Substitutions in a minibinder designed against an AraC family regulator

The target is an AraC family transcriptional regulator from a Calditrichota bacterium, or possibly one domain of that protein. The site lies mostly on β-strands, where methionine and aromatic side chains sit among charged and polar ones.

Target sequence: MENQVDLKRLLQLINDQKNLDTNLNLDEGCTIFAQDQAPLIKVINYFLNYLSVLTDKTMEISLDLLGSSILMSMMAFTNKQDLPALSPNLKAALEVYHASYEVKHEPGQYIQIKITFSK

Starting minibinder, 71 residues: NEEIQEIIFKLALSVAIEIVEEKIEERGRDKVKAEEIFEVIDEVAEVFKKKYPGYRINKIRIFEEVEEYLN

A model of the two together, with the target as the first chain:
């Protein structure tokens, strides 16, 4: 049995629980279906924790409903030249949700993590 | 409303580009950092939120398109 998961609500709840310094800009209608949302919560927590130790600035989080997909983006400004490795398990964990991620790092400027969910 | 939303986005993007280009003219490309570009976008977004209440200003999308324009 699959459940409807409202990604805007999920991000709001995770953000409130973690009490991180963030600005949220979250689109309506970003809904996915999943049998169990717990692994997704763990992946989102993982990325937020990863970013939070790299920056002392407010993080920017967006959620965008695109025609064929949903884009969740997390941006942190950092002066780090090199980044710690990300877990090798993330790709498989996100594939359960028909999702993939990519990392953009502008050394000394910012890091952006983008999660794309297929509709 | 989606067409109006996109028009507002493009207007905000245009304003952000103009301001960033002025900073680049004054100081050089390498002296205008990504965080400063985002600060410009924050300011533009606040103006547009007041002028067009009810429309979302996607700051990260603006930032991405400003960078694409500059590179």
């Amino acid at each position: 049995m699959e459940n409807q998961v409202d990604l805007k609500r999920l991000l709001q709840l995770i953000n409130d629980q973690k009490n991180l310094d963030t600005n949220l800009n979250l689109d309506e209608g970003c809904t996915i279906f999943a049998q169990d949302q717990a692994p997704l919560i763990k992946v989102i927590n993982y990325f937020l924790n990863y970013l939070s130790v790299l920056t002392d600035k407010t993080m920017e989080i967006s959620l965008d409903l695109l025609g064929s997909s949903i884009l969740m983006s997390m941006m942190a400004f950092t002066n780090k030249q090199d980044l710690p490795a990300l877990s090798p398990n993330l790709k498989a964990a996100l594939e359960v949700y028909h999702a993939s991620y990519e990392v953009k790092h502008e050394p000394g400027q910012y890091i952006q993590i983008k999660i794309t969910f297929s509709k | 409303n989606e067409e109006i939303q996109e028009i507002i986005f493009k207007l905000a993007l245009s304003v952000a580009i103009e301001i960033v280009e002025e900073k680049i003219e004054e100081r050089g490309r390498d002296k205008v950092k990504a965080e400063e570009i985002f600060e410009v976008i924050d300011e533009v977004a606040e103006v547009f939120k007041k002028k067009y209440p009810g429309y979302r200003i996607n700051k990260i999308r603006i930032f991405e398109e400003v960078e694409e324009y500059l590179n």

All structures are predicted, and each outcome comes from comparing modelled interfaces rather than from measurement. Each candidate is built on the baseline, the best design so far, and judged against it. Residues belong to the binder unless assigned to the target.

1. F38I+E67L replaces Phe38 in helix 2, which rests on target Glu60, Met75 and Phe77, and Glu67 in helix 3, which pairs with target Lys104 and hydrogen-bonds to target Tyr110. Predicted binding is greatly reduced. No reliable pose emerges; losing the aromatic ring may contribute, but the two effects cannot be separated.

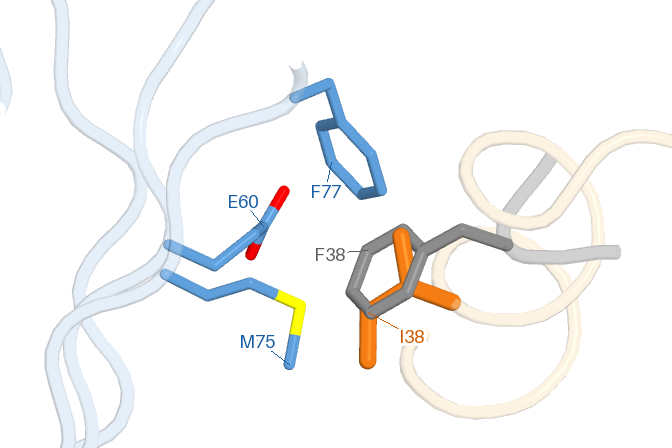
F38I beside target Glu60, Met75 and Phe77, with the old side chain gray, the new one orange and target residues blue. Each close-up shows one of several predicted models, with close polar atoms joined by dashes; the text follows the consensus of the predictions, so the two can differ.

2. K59N+I60E alters helix 3, where Lys59 forms a salt bridge with target Glu60 and Ile60 lies against target Glu60, Ser73 and Met75. The pair is predicted to be strongly deleterious. The binder's placement becomes uncertain, plausibly because a carboxylate enters a packed position beside a target acid.

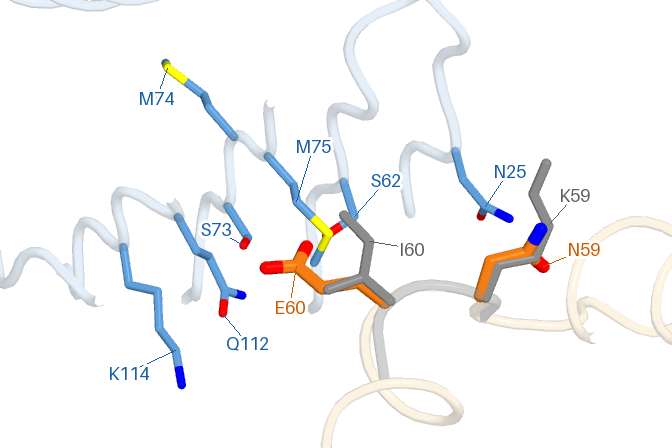
K59N+I60E laid onto the baseline pose, near target Asn25, Ser62, Ser73 and Met75.

3. I60V shortens that same side chain, which contacts target Glu60, Ser73 and Met75. Predicted affinity decreases. The model finds no dependable pose, suggesting that this position needs the reach of isoleucine as well as its hydrophobicity.

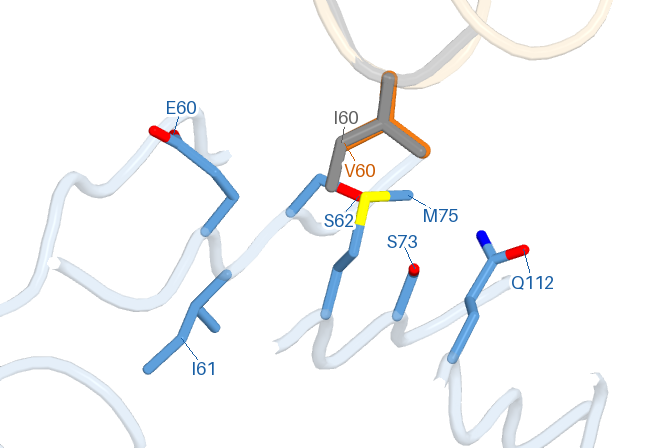
I60V among target Glu60, Ser62, Ser73 and Met75.

4. N58P+E67K changes loop residue Asn58, hydrogen-bonded to target Asp64, and Glu67, the partner of target Lys104 and Tyr110. Predicted binding is greatly improved, and both substitutions enter the baseline. Lys67 forms a salt bridge with target Glu106, while Pro58 only grazes target Asn25 and Asp64. Ile60 gains contact with target Ser62, and Arg61 with target Asp64 and Leu66, although Lys59 loses its salt bridge. Proline may stiffen the entry to helix 3, and the new charge pair may help, but neither is isolated.

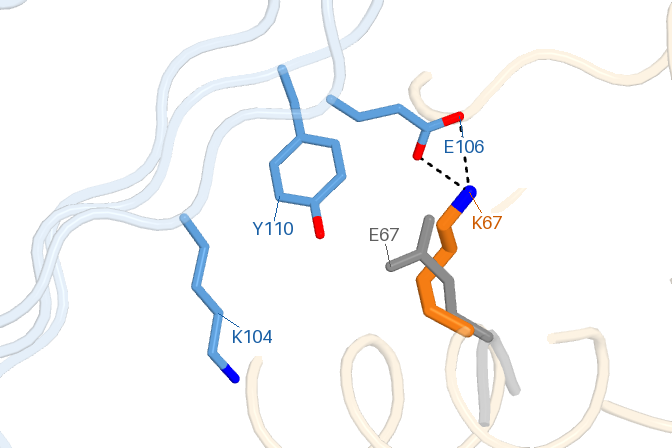
E67K with target Lys104, Glu106 and Tyr110.

5. K33R exchanges a loop lysine that leans on target Gln109. The effect is predicted to be neutral, and the baseline stands. Arg33 adds hydrogen bonds to target Asn79 and the target Gly108 backbone, while Glu64 loses a salt bridge to target Lys104. Such polar bonds may do little more than replace bonds to water.

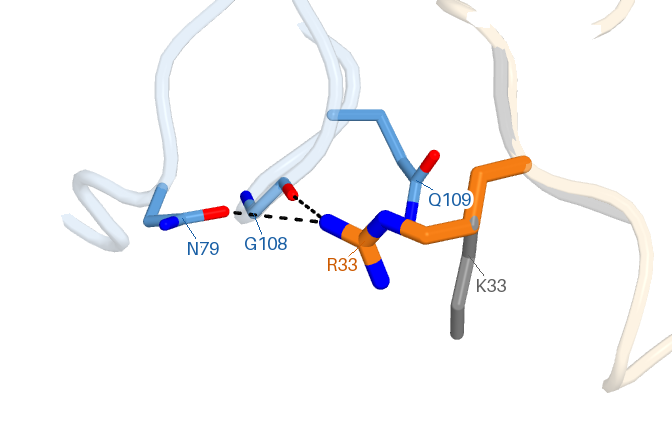
K33R with target Asn79, Gly108 and Gln109.

6. Q5R+L13A replaces two helix 1 residues that make no consistent target contact. Predicted affinity increases, and both are carried forward. Arg5 reaches target Asp27 to form a salt bridge, whereas Ala13 stays off the interface. The charge pair is the likelier cause, though a contribution from Ala13 cannot be excluded.

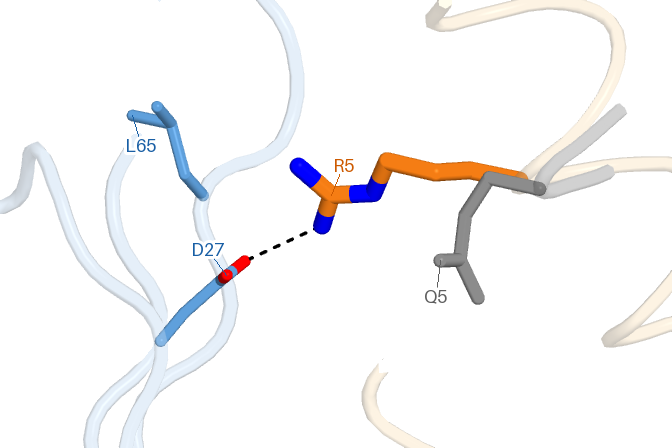
Q5R with target Asp27 and Leu65.

7. L11E puts an acid in place of a helix 1 leucine with no persistent target contact. It is predicted to be beneficial and joins the baseline. Glu11 also lacks a target partner. A close approach between the like charges of Asp42 and target Glu60 disappears, but direct contacts do not explain the gain.

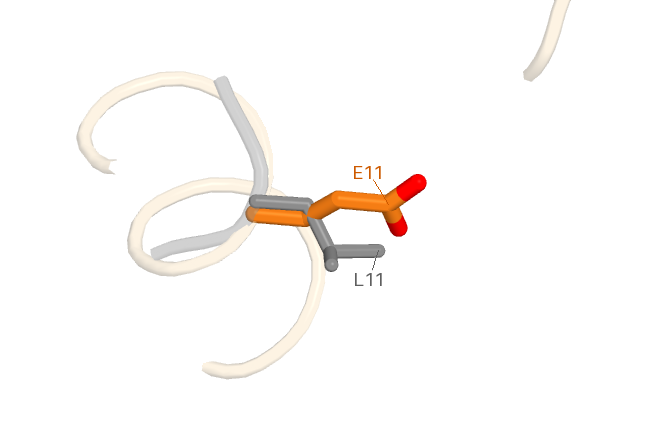
L11E, with no target residue near enough to be drawn.

8. D30E+K33G changes two loop residues: Asp30, without a regular target partner, and Lys33, against target Gln109. Predicted binding is unchanged, and neither is kept. Glu30 remains free of the target and Gly33 scarcely reaches it, suggesting that the lysine's packing contributes little.

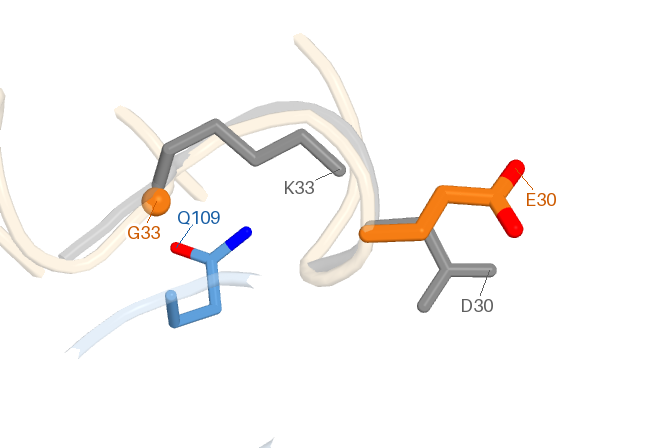
D30E+K33G near target Gln109.

9. A34P+I60L alters Ala34 in helix 2, which nestles against target Phe77, Gln109 and Tyr110 and makes a backbone hydrogen bond to that glutamine, and Ile60, on target Glu60, Ser62, Ser73 and Met75. Predicted binding is reduced. Both new residues keep their packing partners and Lys67 gains target Tyr110, but the hydrogen bond and the Lys33 contact disappear. Proline's lack of an amide hydrogen, leucine's different branching, or both could be responsible.

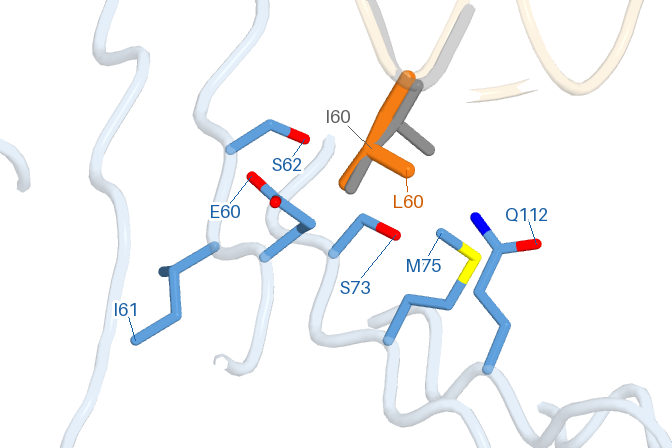
I60L among target Glu60, Ser62, Ser73 and Met75.

10. A34R+F38K places long cations at Ala34, beside target Phe77, Gln109 and Tyr110, and at Phe38, over target Glu60, Met75 and Phe77. Predicted affinity decreases sharply. Arg34 hydrogen-bonds to target Asn79 and nearby backbone, and Lys38 pairs with target Glu60, but they give up target Tyr110 and Met75, respectively. The new polar bonds apparently cannot repay the lost nonpolar packing.

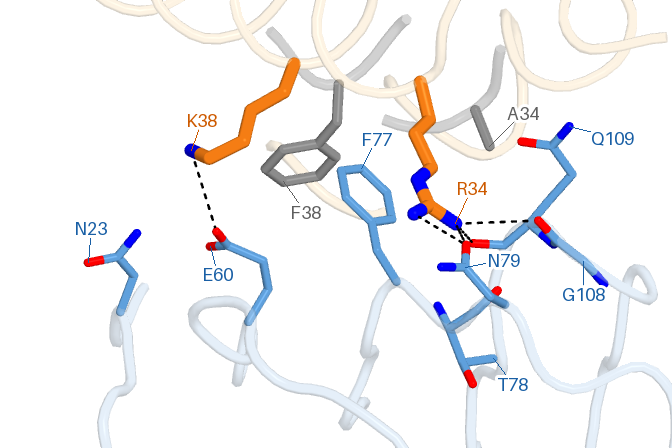
A34R+F38K with target Glu60, Phe77, Asn79 and Gln109.

11. K33R revisits the lysine next to target Gln109, now with the helix 1 substitutions present. Predicted binding is again unchanged, so Lys33 stays. Arg33 makes the same bonds to target Asn79 and Gly108, this time with no loss elsewhere, which suggests they are worth little.

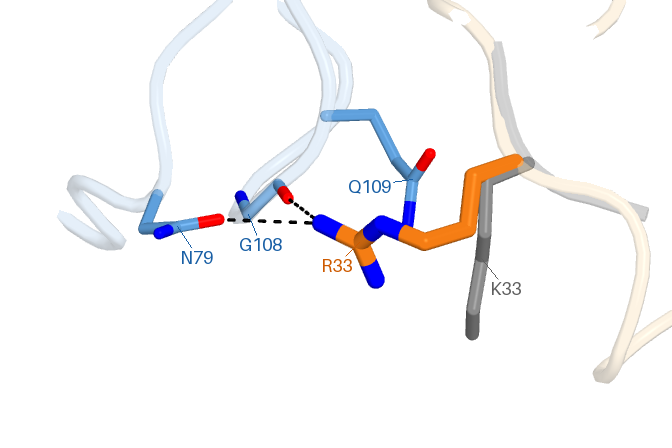
K33R beside target Asn79, Gly108 and Gln109.

12. A34V+F38M makes nonpolar exchanges at Ala34, on target Phe77, Gln109 and Tyr110, and at Phe38, on target Glu60, Met75 and Phe77. The combination is predicted to be deleterious. Val34 keeps the packing but not the backbone hydrogen bond, Met38 misses target Met75, and Lys33 leaves target Gln109. Shape, beyond hydrophobicity alone, seems to matter at one or both positions.

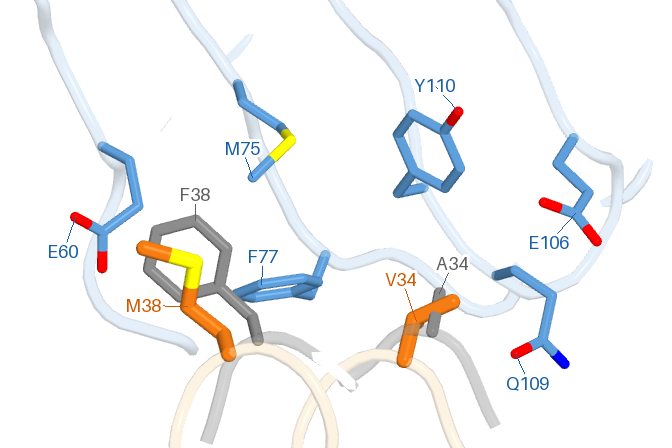
A34V+F38M with target Met75, Phe77, Gln109 and Tyr110.

13. K33R+R56H changes Lys33, by target Gln109, and loop residue Arg56, which lies along target Asn25 to Asp27, hydrogen-bonds to target Asn25 and Leu63, and forms salt bridges with target Asp27 and Asp64. Predicted affinity holds level, and the baseline is retained. His56 loses the salt bridges but keeps the packing and hydrogen-bonds to target Leu63 and Asp64. Arg33 bonds as before, while Arg5 and Lys59 gain hydrogen bonds to target Leu65 and Asn25, respectively. These contacts may offset both the losses and the renewed approach of Asp42 to target Glu60.

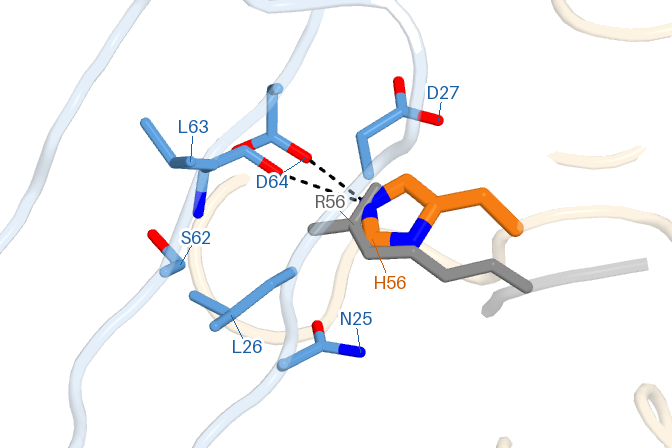
R56H with target Asn25, Asp27, Leu63 and Asp64.

14. K67N removes the helix 3 charge paired with target Glu106. The substitution is predicted to be neutral and is not adopted. Asn67 merely brushes target Tyr110, so the salt bridge appears dispensable. The gain in candidate 4 may therefore owe more to Pro58 or to the removal of Glu67.

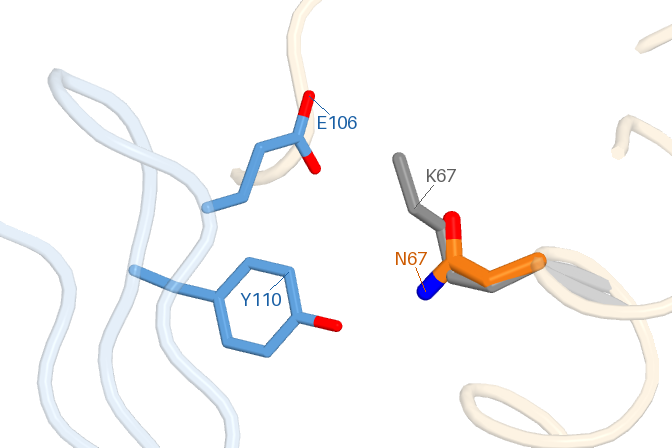
K67N with target Glu106 and Tyr110.

15. K33V+R61L replaces Lys33, on target Gln109, and Arg61 in helix 3, on target Asp64 and Leu66. Predicted binding is essentially unchanged, and the baseline remains. Val33 still meets target Gln109, Leu61 keeps only target Asp64, and Asp42 again nears target Glu60. Neither positive charge seems essential.

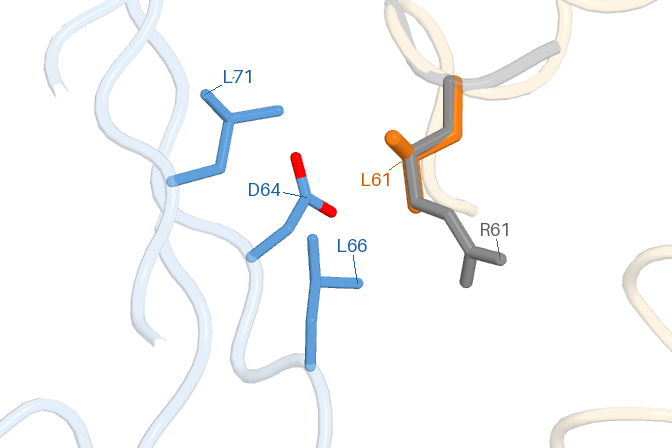
R61L with target Asp64, Leu66 and Leu71.

16. I57H+K59E alters loop residue Ile57, whose backbone hydrogen-bonds to target Asn25, and Lys59, now in only glancing contact with that asparagine. A large decrease in predicted affinity follows. The binder cannot be placed with confidence. Histidine may disturb the loop, or Glu59 may be repelled by target Glu60, but the cause is unresolved.

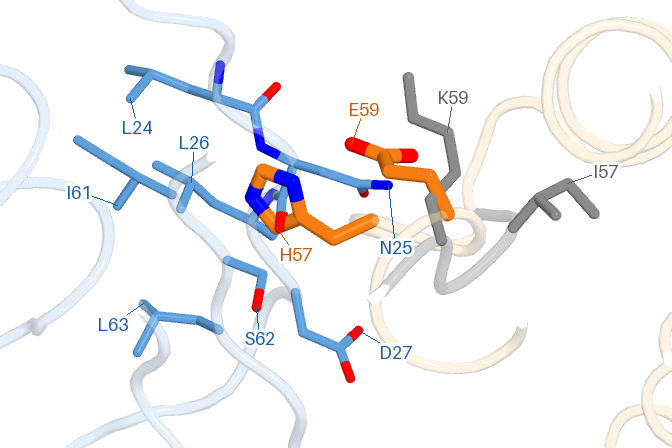
I57H+K59E laid onto the baseline pose, near target Asn25, Asp27 and Ser62.

The best design is candidate 7, carrying Q5R+L11E+L13A+N58P+E67K. Its interface is modelled with confidence, and its predicted binding is greatly improved over the start.

Final sequence: NEEIREIIFKEAASVAIEIVEEKIEERGRDKVKAEEIFEVIDEVAEVFKKKYPGYRIPKIRIFEEVKEYLN

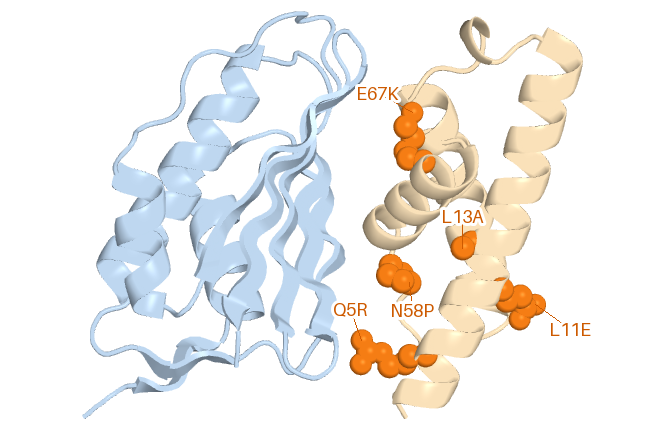
The final complex, with the target pale blue, the binder pale orange and side chains that differ from the start as orange spheres.

The predictions favor a closely fitted nonpolar center over target Met75, Phe77 and Tyr110. It comprises isoleucine at 60, an aromatic ring at 38 and a small residue at 34 whose backbone can bond to target Gln109, although only the Ile60 preference is tested alone. Phe63 completes this patch, and Glu35 and Glu64 pair with target lysines, but none of these three is varied.

Around the center, the predictions favor Arg5 near target Asp27 together with Ala13, Pro58 together with a non-acidic residue at 67, and Glu11 away from the interface. Positions 33, 56 and 61 tolerate the alternatives tried, and extra hydrogen bonds from 33 bring no predicted gain. The predictions argue against shortening Ile60, against changing Ile57 and Lys59 together to histidine and glutamate, and against combinations that reshape or place charges at positions 34, 38 and 60.